Substitutions in an antibody Fv directed at an HMA domain-containing protein

The target is an HMA domain-containing protein, modelled with this sequence: MSVSTYTVTGMTCGHCVSSVKEEVGEVPGVTGVDVDLQSGRVDVSGDPLDDAAIRAAIAEAGYEVAG

Starting Fv, numbered sequentially along each chain: VH: EVQLQQSGVELVRAGSSVKMSCKASGYTFTHSFMNWVKQRPGQGLEWIGYNRGRSGSTTYNEKFKGKTTLTVDKSSNTAYMQLRSLTSEDSAVYFCARHDTGEEVGQKYYWGQGTTLTVSS VL: DIQMTQIPSSLSASLGDRVSISCRASQDIDRSLNWYQQKPDGTIKLLIYFASTLDSGVPSRFSGSGSGTDYSLTISNLEQEDIATYFCQQDSTDFWTFGGGTKLEIK

Here is the predicted structure of the unmutated complex.
Amino acid sequence: MSVSTYTVTGMTCGHCVSSVKEEVGEVPGVTGVDVDLQSGRVDVSGDPLDDAAIRAAIAEAGYEVAG
Amino acid sequence: EVQLQQSGVELVRAGSSVKMSCKASGYTFTHSFMNWVKQRPGQGLEWIGYNRGRSGSTTYNEKFKGKTTLTVDKSSNTAYMQLRSLTSEDSAVYFCARHDTGEEVGQKYYWGQGTTLTVSS
Amino acid sequence: DIQMTQIPSSLSASLGDRVSISCRASQDIDRSLNWYQQKPDGTIKLLIYFASTLDSGVPSRFSGSGSGTDYSLTISNLEQEDIATYFCQQDSTDFWTFGGGTKLEIK
Repeated sequence: MSVSTYTVTGMTCGHCVSSVKEEVGEVPGVTGVDVDLQSGRVDVSGDPLDDAAIRAAIAEAGYEVAG
Repeated sequence: EVQLQQSGVELVRAGSSVKMSCKASGYTFTHSFMNWVKQRPGQGLEWIGYNRGRSGSTTYNEKFKGKTTLTVDKSSNTAYMQLRSLTSEDSAVYFCARHDTGEEVGQKYYWGQGTTLTVSS
Repeated sequence: DIQMTQIPSSLSASLGDRVSISCRASQDIDRSLNWYQQKPDGTIKLLIYFASTLDSGVPSRFSGSGSGTDYSLTISNLEQEDIATYFCQQDSTDFWTFGGGTKLEIK
């Protein structure tokens, strides 16, 4: 079990958070997604965690990963 | 530009069910949420729930769970709300409201014209 | 559940006036607040989202401000067409919660 943390820009609402949770939660290996709307922090739990797939899922939800 | 066209006025008997529609014109968007809102005469606005455009999954205000069923037909770009076991408390105007979101889109909120439901005894 | 308290419930003003409507949330909603106009015929339109961003095509005499729990809508240079009921709405969560509305009349 590991946790990867991402900073996501462009989320301004609860529906924004729900979209990110749904897309990232569909990535194989992911068992949890925690999103903090105010900071844009997205914590992804799972094993294995595929960084490229997670980043692609965030983009599919319509947002960007900073850094 | 998205426009929402709701089905016409409904006059129905208490105890029956009704299904109203909300058809979106314009583009289909995977990051959309179709919300439904109730407004009784002289009262404010009350959120019922939504279908998510991508998955069709539904979230309800607990107050309306059991009273309503929200569905979408992606092929016709149409959302539906069914109300069951109608009482006079269900007489209201019902709006659909589509929320499109995402960094490139920003925040877009589109409202239908409302469907008036009158429940008679 | 996030409660939205909107004041005043009604407002009477003259053409050309500047008016403000207040909306308070029961918790920090981080500027996830919209303002809507409901015309007398019942149609609803978005005016402002994310506290202060004017929706496309909305006249610049409408403005929004606020953060945290306290928000306001200001209408400058009132026109006859501004006769409507105004609602605030939070969407910081999956649930939408609306203020009780402000009925604006031009005397």

All structures and binding effects described here are computed predictions, and none has been measured.

(1) Heavy-chain T101V and Q107E are together predicted to be beneficial, and this candidate becomes the best design so far. In CDR-H3, T101 lies against target C16 and hydrogen-bonds to target Y63. Valine gives up that bond but contacts both H15 and C16, suggesting that a small nonpolar side chain suits this helical surface. E107 keeps the glutamine's hydrogen bond to target T12 and also reaches C13. Either substitution could account for the gain.

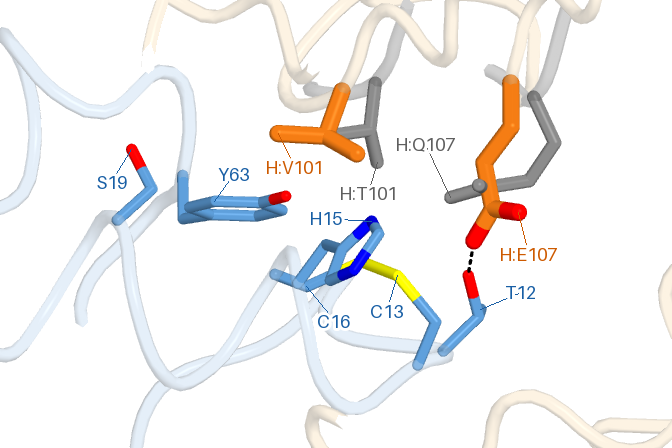
Heavy-chain T101V and Q107E near target T12, C13, H15, C16 and Y63, with old side chains in gray, new ones in orange and target residues in blue. Here and below, any dashes link polar atoms that lie close in one sampled model; some don't hold up in repeat predictions, and the text doesn't count them.

(2) The next candidate combines heavy-chain Y50K and H99Y with light-chain S32R and S92F, and is predicted to be strongly deleterious. Beforehand, heavy-chain Y50 and H99 both touch target H15, with H99 hydrogen-bonded to it, and light-chain S32 bonds to the backbone of target T12. Light-chain S92 only grazes the target. The candidate cannot be placed reliably, so its contacts are unknown, and it is set aside.

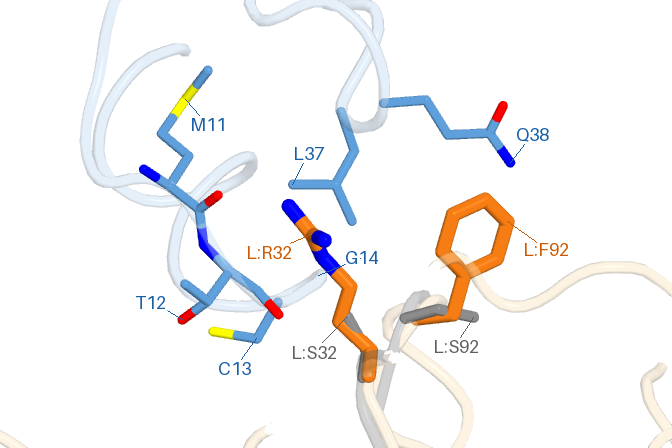
Light-chain S32R and S92F, laid onto the earlier design's pose, near target T12, C13, G14, L37 and Q38.

(3) Heavy-chain N35L and R52K, with light-chain T93L and W96H, are predicted to be deleterious and are not kept. Heavy-chain K52 preserves the arginine's salt bridge to target E22 and adds contact with S19, while L35 loses a faint contact with target H15. Light-chain position 93 remains marginal. Light-chain H96 hydrogen-bonds to H15 where tryptophan rested against it, and the bond may be poor compensation for the larger aromatic surface.

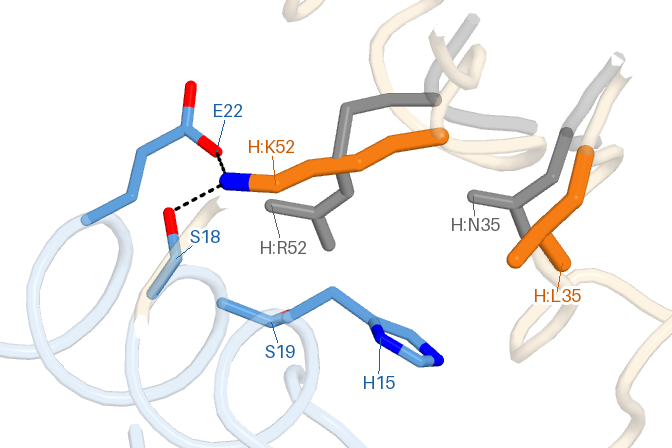
Heavy-chain R52K and N35L near target H15, S18, S19 and E22, with the old binder laid onto the new pose.

(4) A deleterious effect is predicted for heavy-chain G102R with light-chain D94L, and both are dropped. The backbone of heavy-chain G102 hydrogen-bonds to target Y63, whereas arginine there merely brushes G62. Light-chain L94 retains a backbone bond to target H15, but its hydrocarbon side chain cannot reproduce the aspartate's bond to S18. Either loss could contribute.

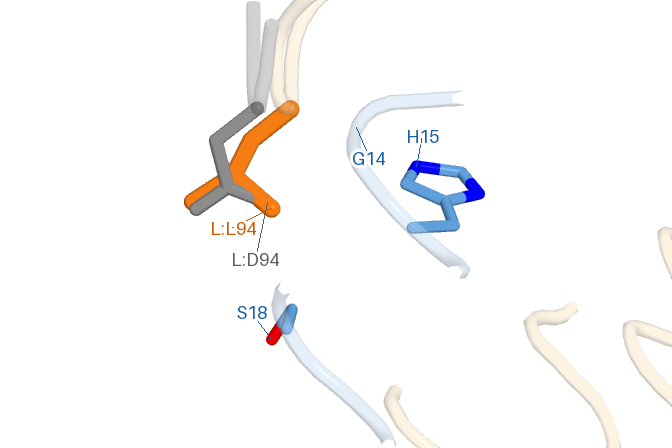
Light-chain D94L near target G14, H15 and S18.

(5) Heavy-chain Y50S and R52H, both in CDR-H2, are predicted to be about neutral, leaving the best design so far unchanged. Serine gives up most of the tyrosine's contact with target H15. H52 replaces the salt bridge to target E22 with a hydrogen bond and close contact. Neither the ring at 50 nor the charge at 52 appears indispensable, although opposing effects may cancel.

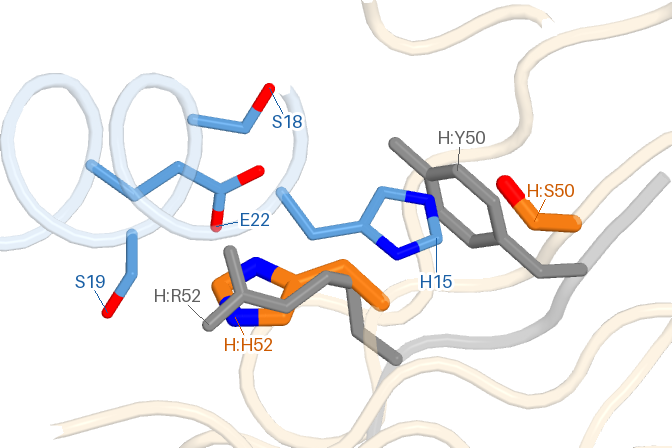
Heavy-chain R52H and Y50S near target H15, S18, S19 and E22.

(6) With heavy-chain T30K and R54K, the predicted effect is beneficial, and both are carried forward. T30 in CDR-H1 has no stable target contact, but the longer, positively charged lysine reaches target E60 and forms a salt bridge. K54 maintains the arginine's salt bridges to target E23 and E26 and also lies against E22. The added charge pairing on this acidic face is a plausible source of the gain, though it is not tested alone.

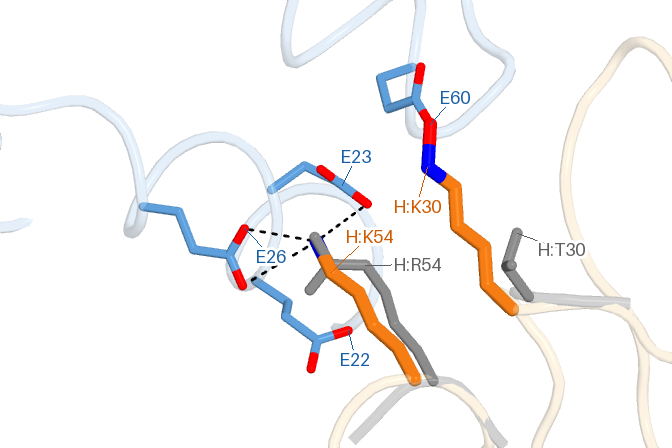
Heavy-chain R54K and T30K near target E22, E23, E26 and E60.

(7) Heavy-chain K30Q together with G102Q is predicted to be strongly deleterious, and the candidate is discarded. Q30 still hydrogen-bonds to target E60, but a neutral amide cannot form the salt bridge. Q102 loses the backbone bond to target Y63 and only skims the stretch from E60 to Y63. As arginine also loses this bond, it may depend on a backbone shape or close approach that glycine allows.

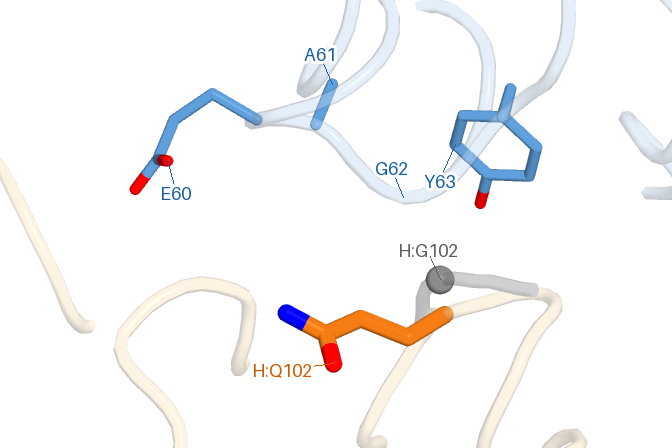
Heavy-chain G102Q near target E60, A61, G62 and Y63.

(8) Reverting with heavy-chain V101T, alongside light-chain F50S, D94H and W96Q, is predicted to be strongly deleterious. Heavy-chain T101 makes only glancing contacts in place of valine's fit against target H15 and C16. In the light chain, S50 loses the phenylalanine's contact with target T12, H94 loses the bond to S18, and Q96 trades ring contact with H15 for a hydrogen bond. The combined loss of nonpolar contact may matter, and none of these substitutions is retained.

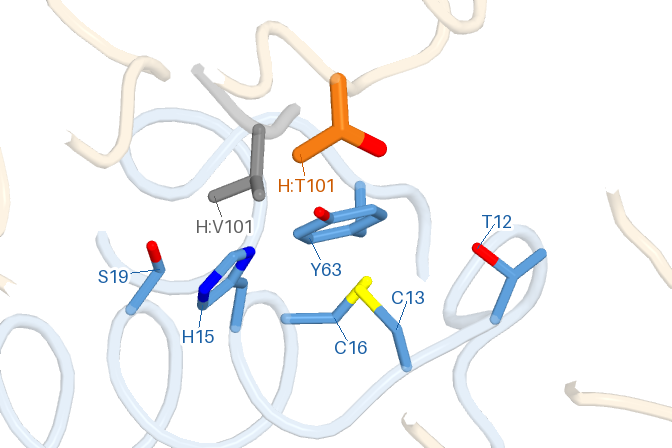
Heavy-chain V101T near target T12, C13, H15, C16 and Y63.

(9) For heavy-chain R52K with H99Y, the prediction is strongly deleterious, so neither is adopted. K52 keeps the salt bridge to target E22 but loses the arginine's bond to the S18 backbone. Y99 touches target C13, H15 and C16, yet lacks the histidine's hydrogen bond to H15. Nearby, heavy-chain V101 loses its hold on H15 and C16, and G102 its bond to Y63, suggesting that the larger ring displaces neighboring CDR-H3 residues.

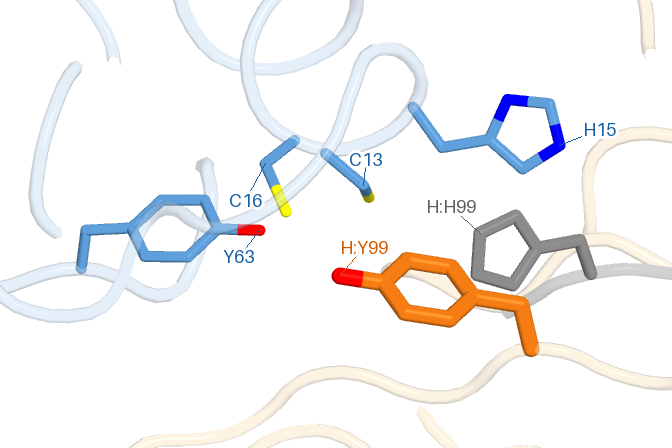
Heavy-chain H99Y near target C13, H15, C16 and Y63.

(10) Heavy-chain H31N, R52Y and E103L, with light-chain F50H, are predicted to be beneficial and give the new best design so far. Heavy-chain N31 hydrogen-bonds to target S19 instead of E23 and keeps the contacts with the E60 backbone and A61. Y52 gives up the E22 salt bridge but lies against E22 and bonds to E23. Light-chain H50 preserves contact with target T12. Heavy-chain E103, close to the like-charged target E64 in the starting design, has no stable contact by this stage. Leucine there rests against Y63 and E64 and forms a backbone bond with G62. Removing the charge may let the loop settle, although the substitutions are not separated.

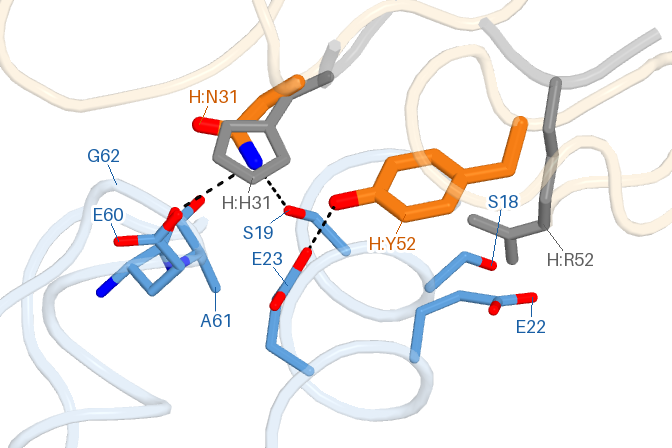
Heavy-chain H31N and R52Y near target S18, S19, E22, E23, E60 and A61.

(11) A candidate carrying heavy-chain Y52D, K54L, V101Y and L103Y is predicted to be strongly deleterious and is set aside. No reliable pose emerges, so only the old contacts offer clues. Aspartate at 52 would put negative charge beside target E22 and E23, while leucine at 54 cannot maintain the salt bridges to E23 and E60. The tyrosines might also crowd the surfaces that valine and leucine cover, around target C16 and Y63.

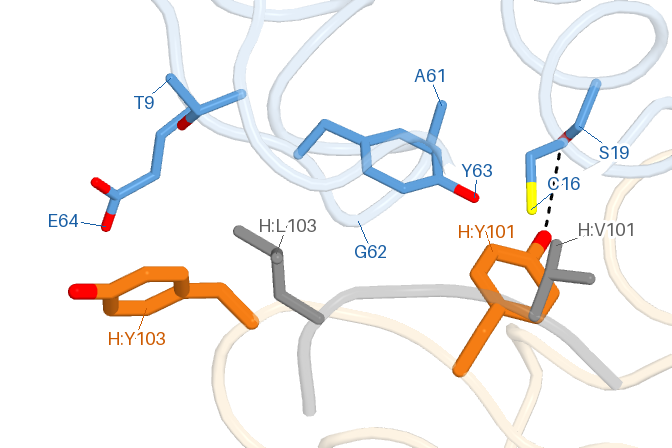
Heavy-chain V101Y and L103Y near target C16, S19, G62, Y63 and E64.

(12) Light-chain D91S alone is predicted to be beneficial and joins the best design so far. Aspartate and serine at this CDR-L3 position make the same backbone-to-backbone hydrogen bond with target G14, so the contacts do not explain the gain. One possibility is that a small neutral side chain is less costly to shield from water than an unpaired carboxylate.

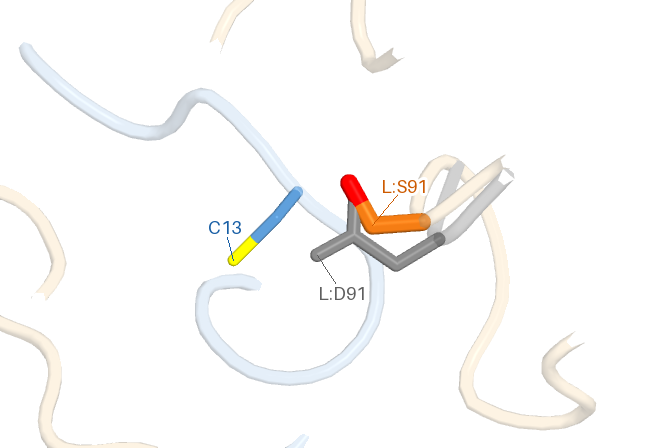
Light-chain D91S near target C13.

(13) Pairing heavy-chain G102T with light-chain S92W is predicted to be deleterious, and the pair is not kept. Heavy-chain T102 touches target G62 but, like the other replacements for this glycine, loses the bond to Y63. Light-chain W92 keeps the backbone bond to target G14 and extends to L37 and Q38, while light-chain D30 loses contact with Q38. The added aromatic surface does not appear to offset the losses.

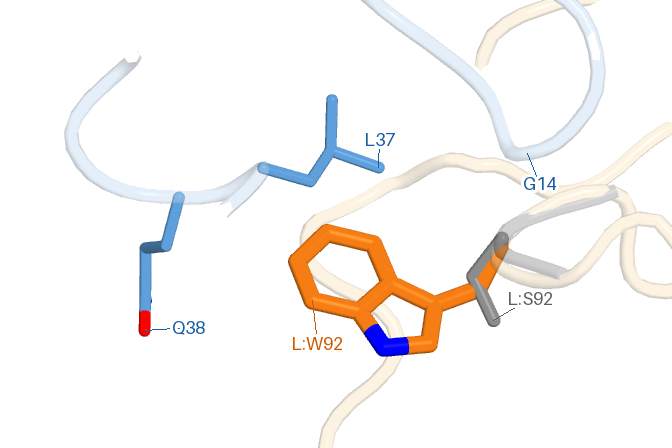
Light-chain S92W near target G14, L37 and Q38.

(14) Heavy-chain G53V and light-chain F95K are predicted to be beneficial, and both are carried forward. Neither position contacts the target consistently, before or after. Their neighbors gain hydrogen bonds, however: heavy-chain Y50 to target S18, and the backbone of light-chain D94 to target H15. The effect may therefore be indirect, through the shapes of CDR-H2 and CDR-L3.

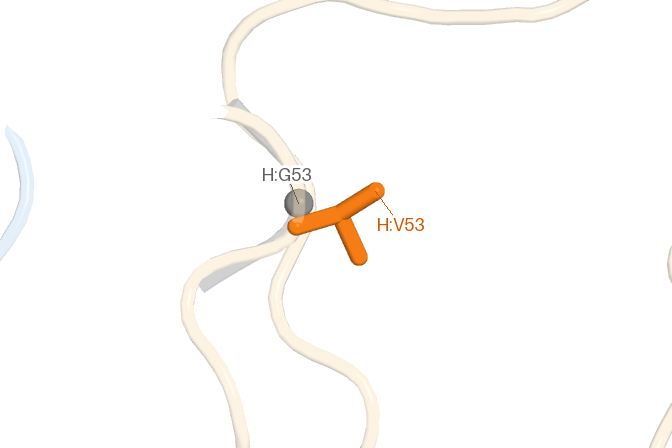
Heavy-chain G53V, with no target residue close enough to be drawn.

(15) The prediction for heavy-chain V101W with light-chain S92N is strongly deleterious, and the best design so far stands. Tryptophan gives up valine's contacts with target H15 and C16 for S19, G62, Y63 and a bond to the A61 backbone. Meanwhile, heavy-chain N31 loses its bonds to target S19 and E60, and Y50 its bond to S18. Light-chain N92 retains the G14 backbone bond. The bulky indole probably disturbs the surrounding fit despite its own new contacts.

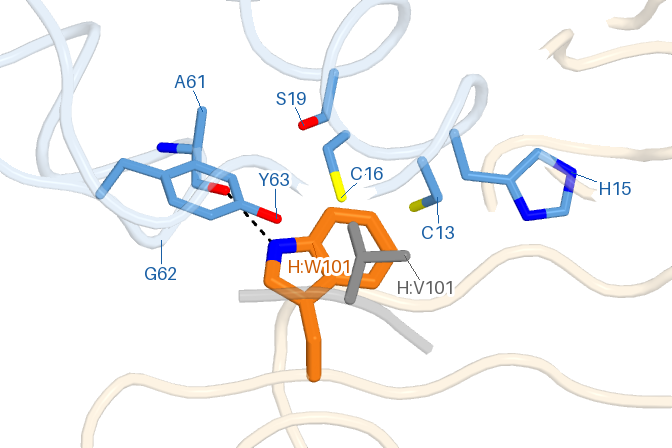
Heavy-chain V101W near target H15, C16, S19, A61, G62 and Y63.

(16) Heavy-chain Y50F and E107N, combined with light-chain T93S and D94T, are predicted to be deleterious and are dropped. Heavy-chain F50 still touches target H15 but lacks the hydroxyl that bonds to S18. The shorter N107 keeps the bond to target T12 and loses contact with C13. Light-chain S93 remains peripheral, and T94 preserves the aspartate's hydrogen bonds. The visible losses lie in the heavy chain, although removing the charge at light-chain 94 could also contribute.

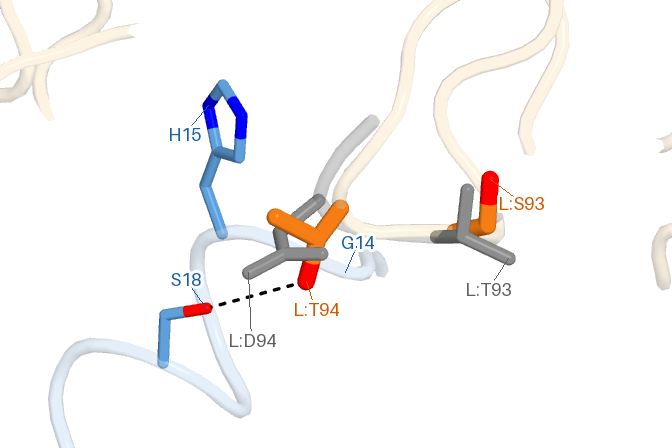
Light-chain D94T and T93S near target G14, H15 and S18.

(17) Heavy-chain N35E with light-chain S32N is predicted to be strongly deleterious and is not adopted. Heavy-chain E35 turns a faint contact with target H15 into a hydrogen bond, but heavy-chain H99 and the light-chain D94 backbone lose their bonds to that residue. Light-chain N32 loses the serine's bond to the target T12 backbone. The glutamate may be competing with established partners of H15, while asparagine may fit less well than serine beside T12.

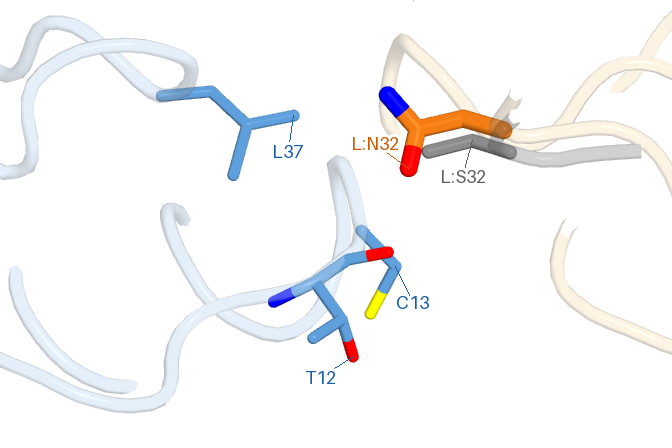
Light-chain S32N near target T12, C13 and L37.

The best design overall is candidate 14, which has a confidently modelled interface and is predicted to be far better than the starting Fv. It carries heavy-chain T30K, H31N, R52Y, G53V, R54K, T101V, E103L and Q107E, and light-chain F50H, D91S and F95K.

Final sequence: VH: EVQLQQSGVELVRAGSSVKMSCKASGYTFKNSFMNWVKQRPGQGLEWIGYNYVKSGSTTYNEKFKGKTTLTVDKSSNTAYMQLRSLTSEDSAVYFCARHDVGLEVGEKYYWGQGTTLTVSS VL: DIQMTQIPSSLSASLGDRVSISCRASQDIDRSLNWYQQKPDGTIKLLIYHASTLDSGVPSRFSGSGSGTDYSLTISNLEQEDIATYFCQQSSTDKWTFGGGTKLEIK

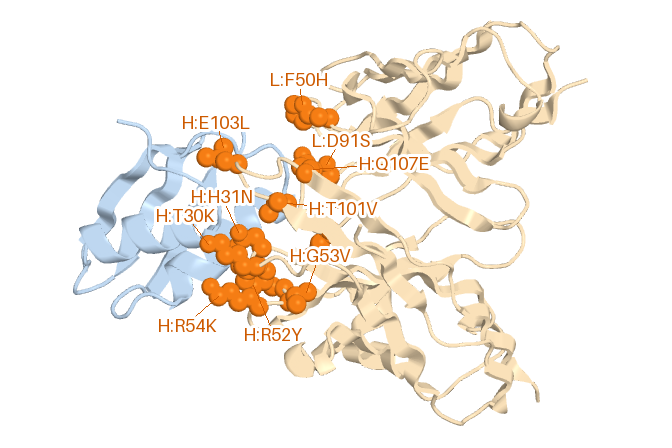
The final complex, with the target in pale blue, the binder in pale orange and side chains that differ from the start as orange spheres.

Around target T12 to S19, the predictions favor a close, mixed surface, bearing in mind that most substitutions are tested in groups. Target H15 is enclosed by heavy-chain F33, Y50 and H99 and light-chain W96, with a compact nonpolar valine at heavy-chain 101 covering H15 and C16. Heavy-chain E107 and light-chain S32 hydrogen-bond to T12, while heavy-chain Y50 and light-chain D94 bond to S18 and heavy-chain N31 to S19. Serines suit light-chain 91 and 92, where the backbone binds G14. Light-chain D91S is the only benefit isolated to a single substitution.

Facing target E22, E23 and E60, the predictions favor lysines at heavy-chain 30 and 54 and a hydrogen-bonding ring at 52. Along target G62 to E64, they favor glycine at heavy-chain 102 and an uncharged leucine at 103. They disfavor larger rings at heavy-chain 99 and 101, any tested side chain at 102, acidic residues facing the target's glutamates, and new contacts that come at the expense of the existing network around H15.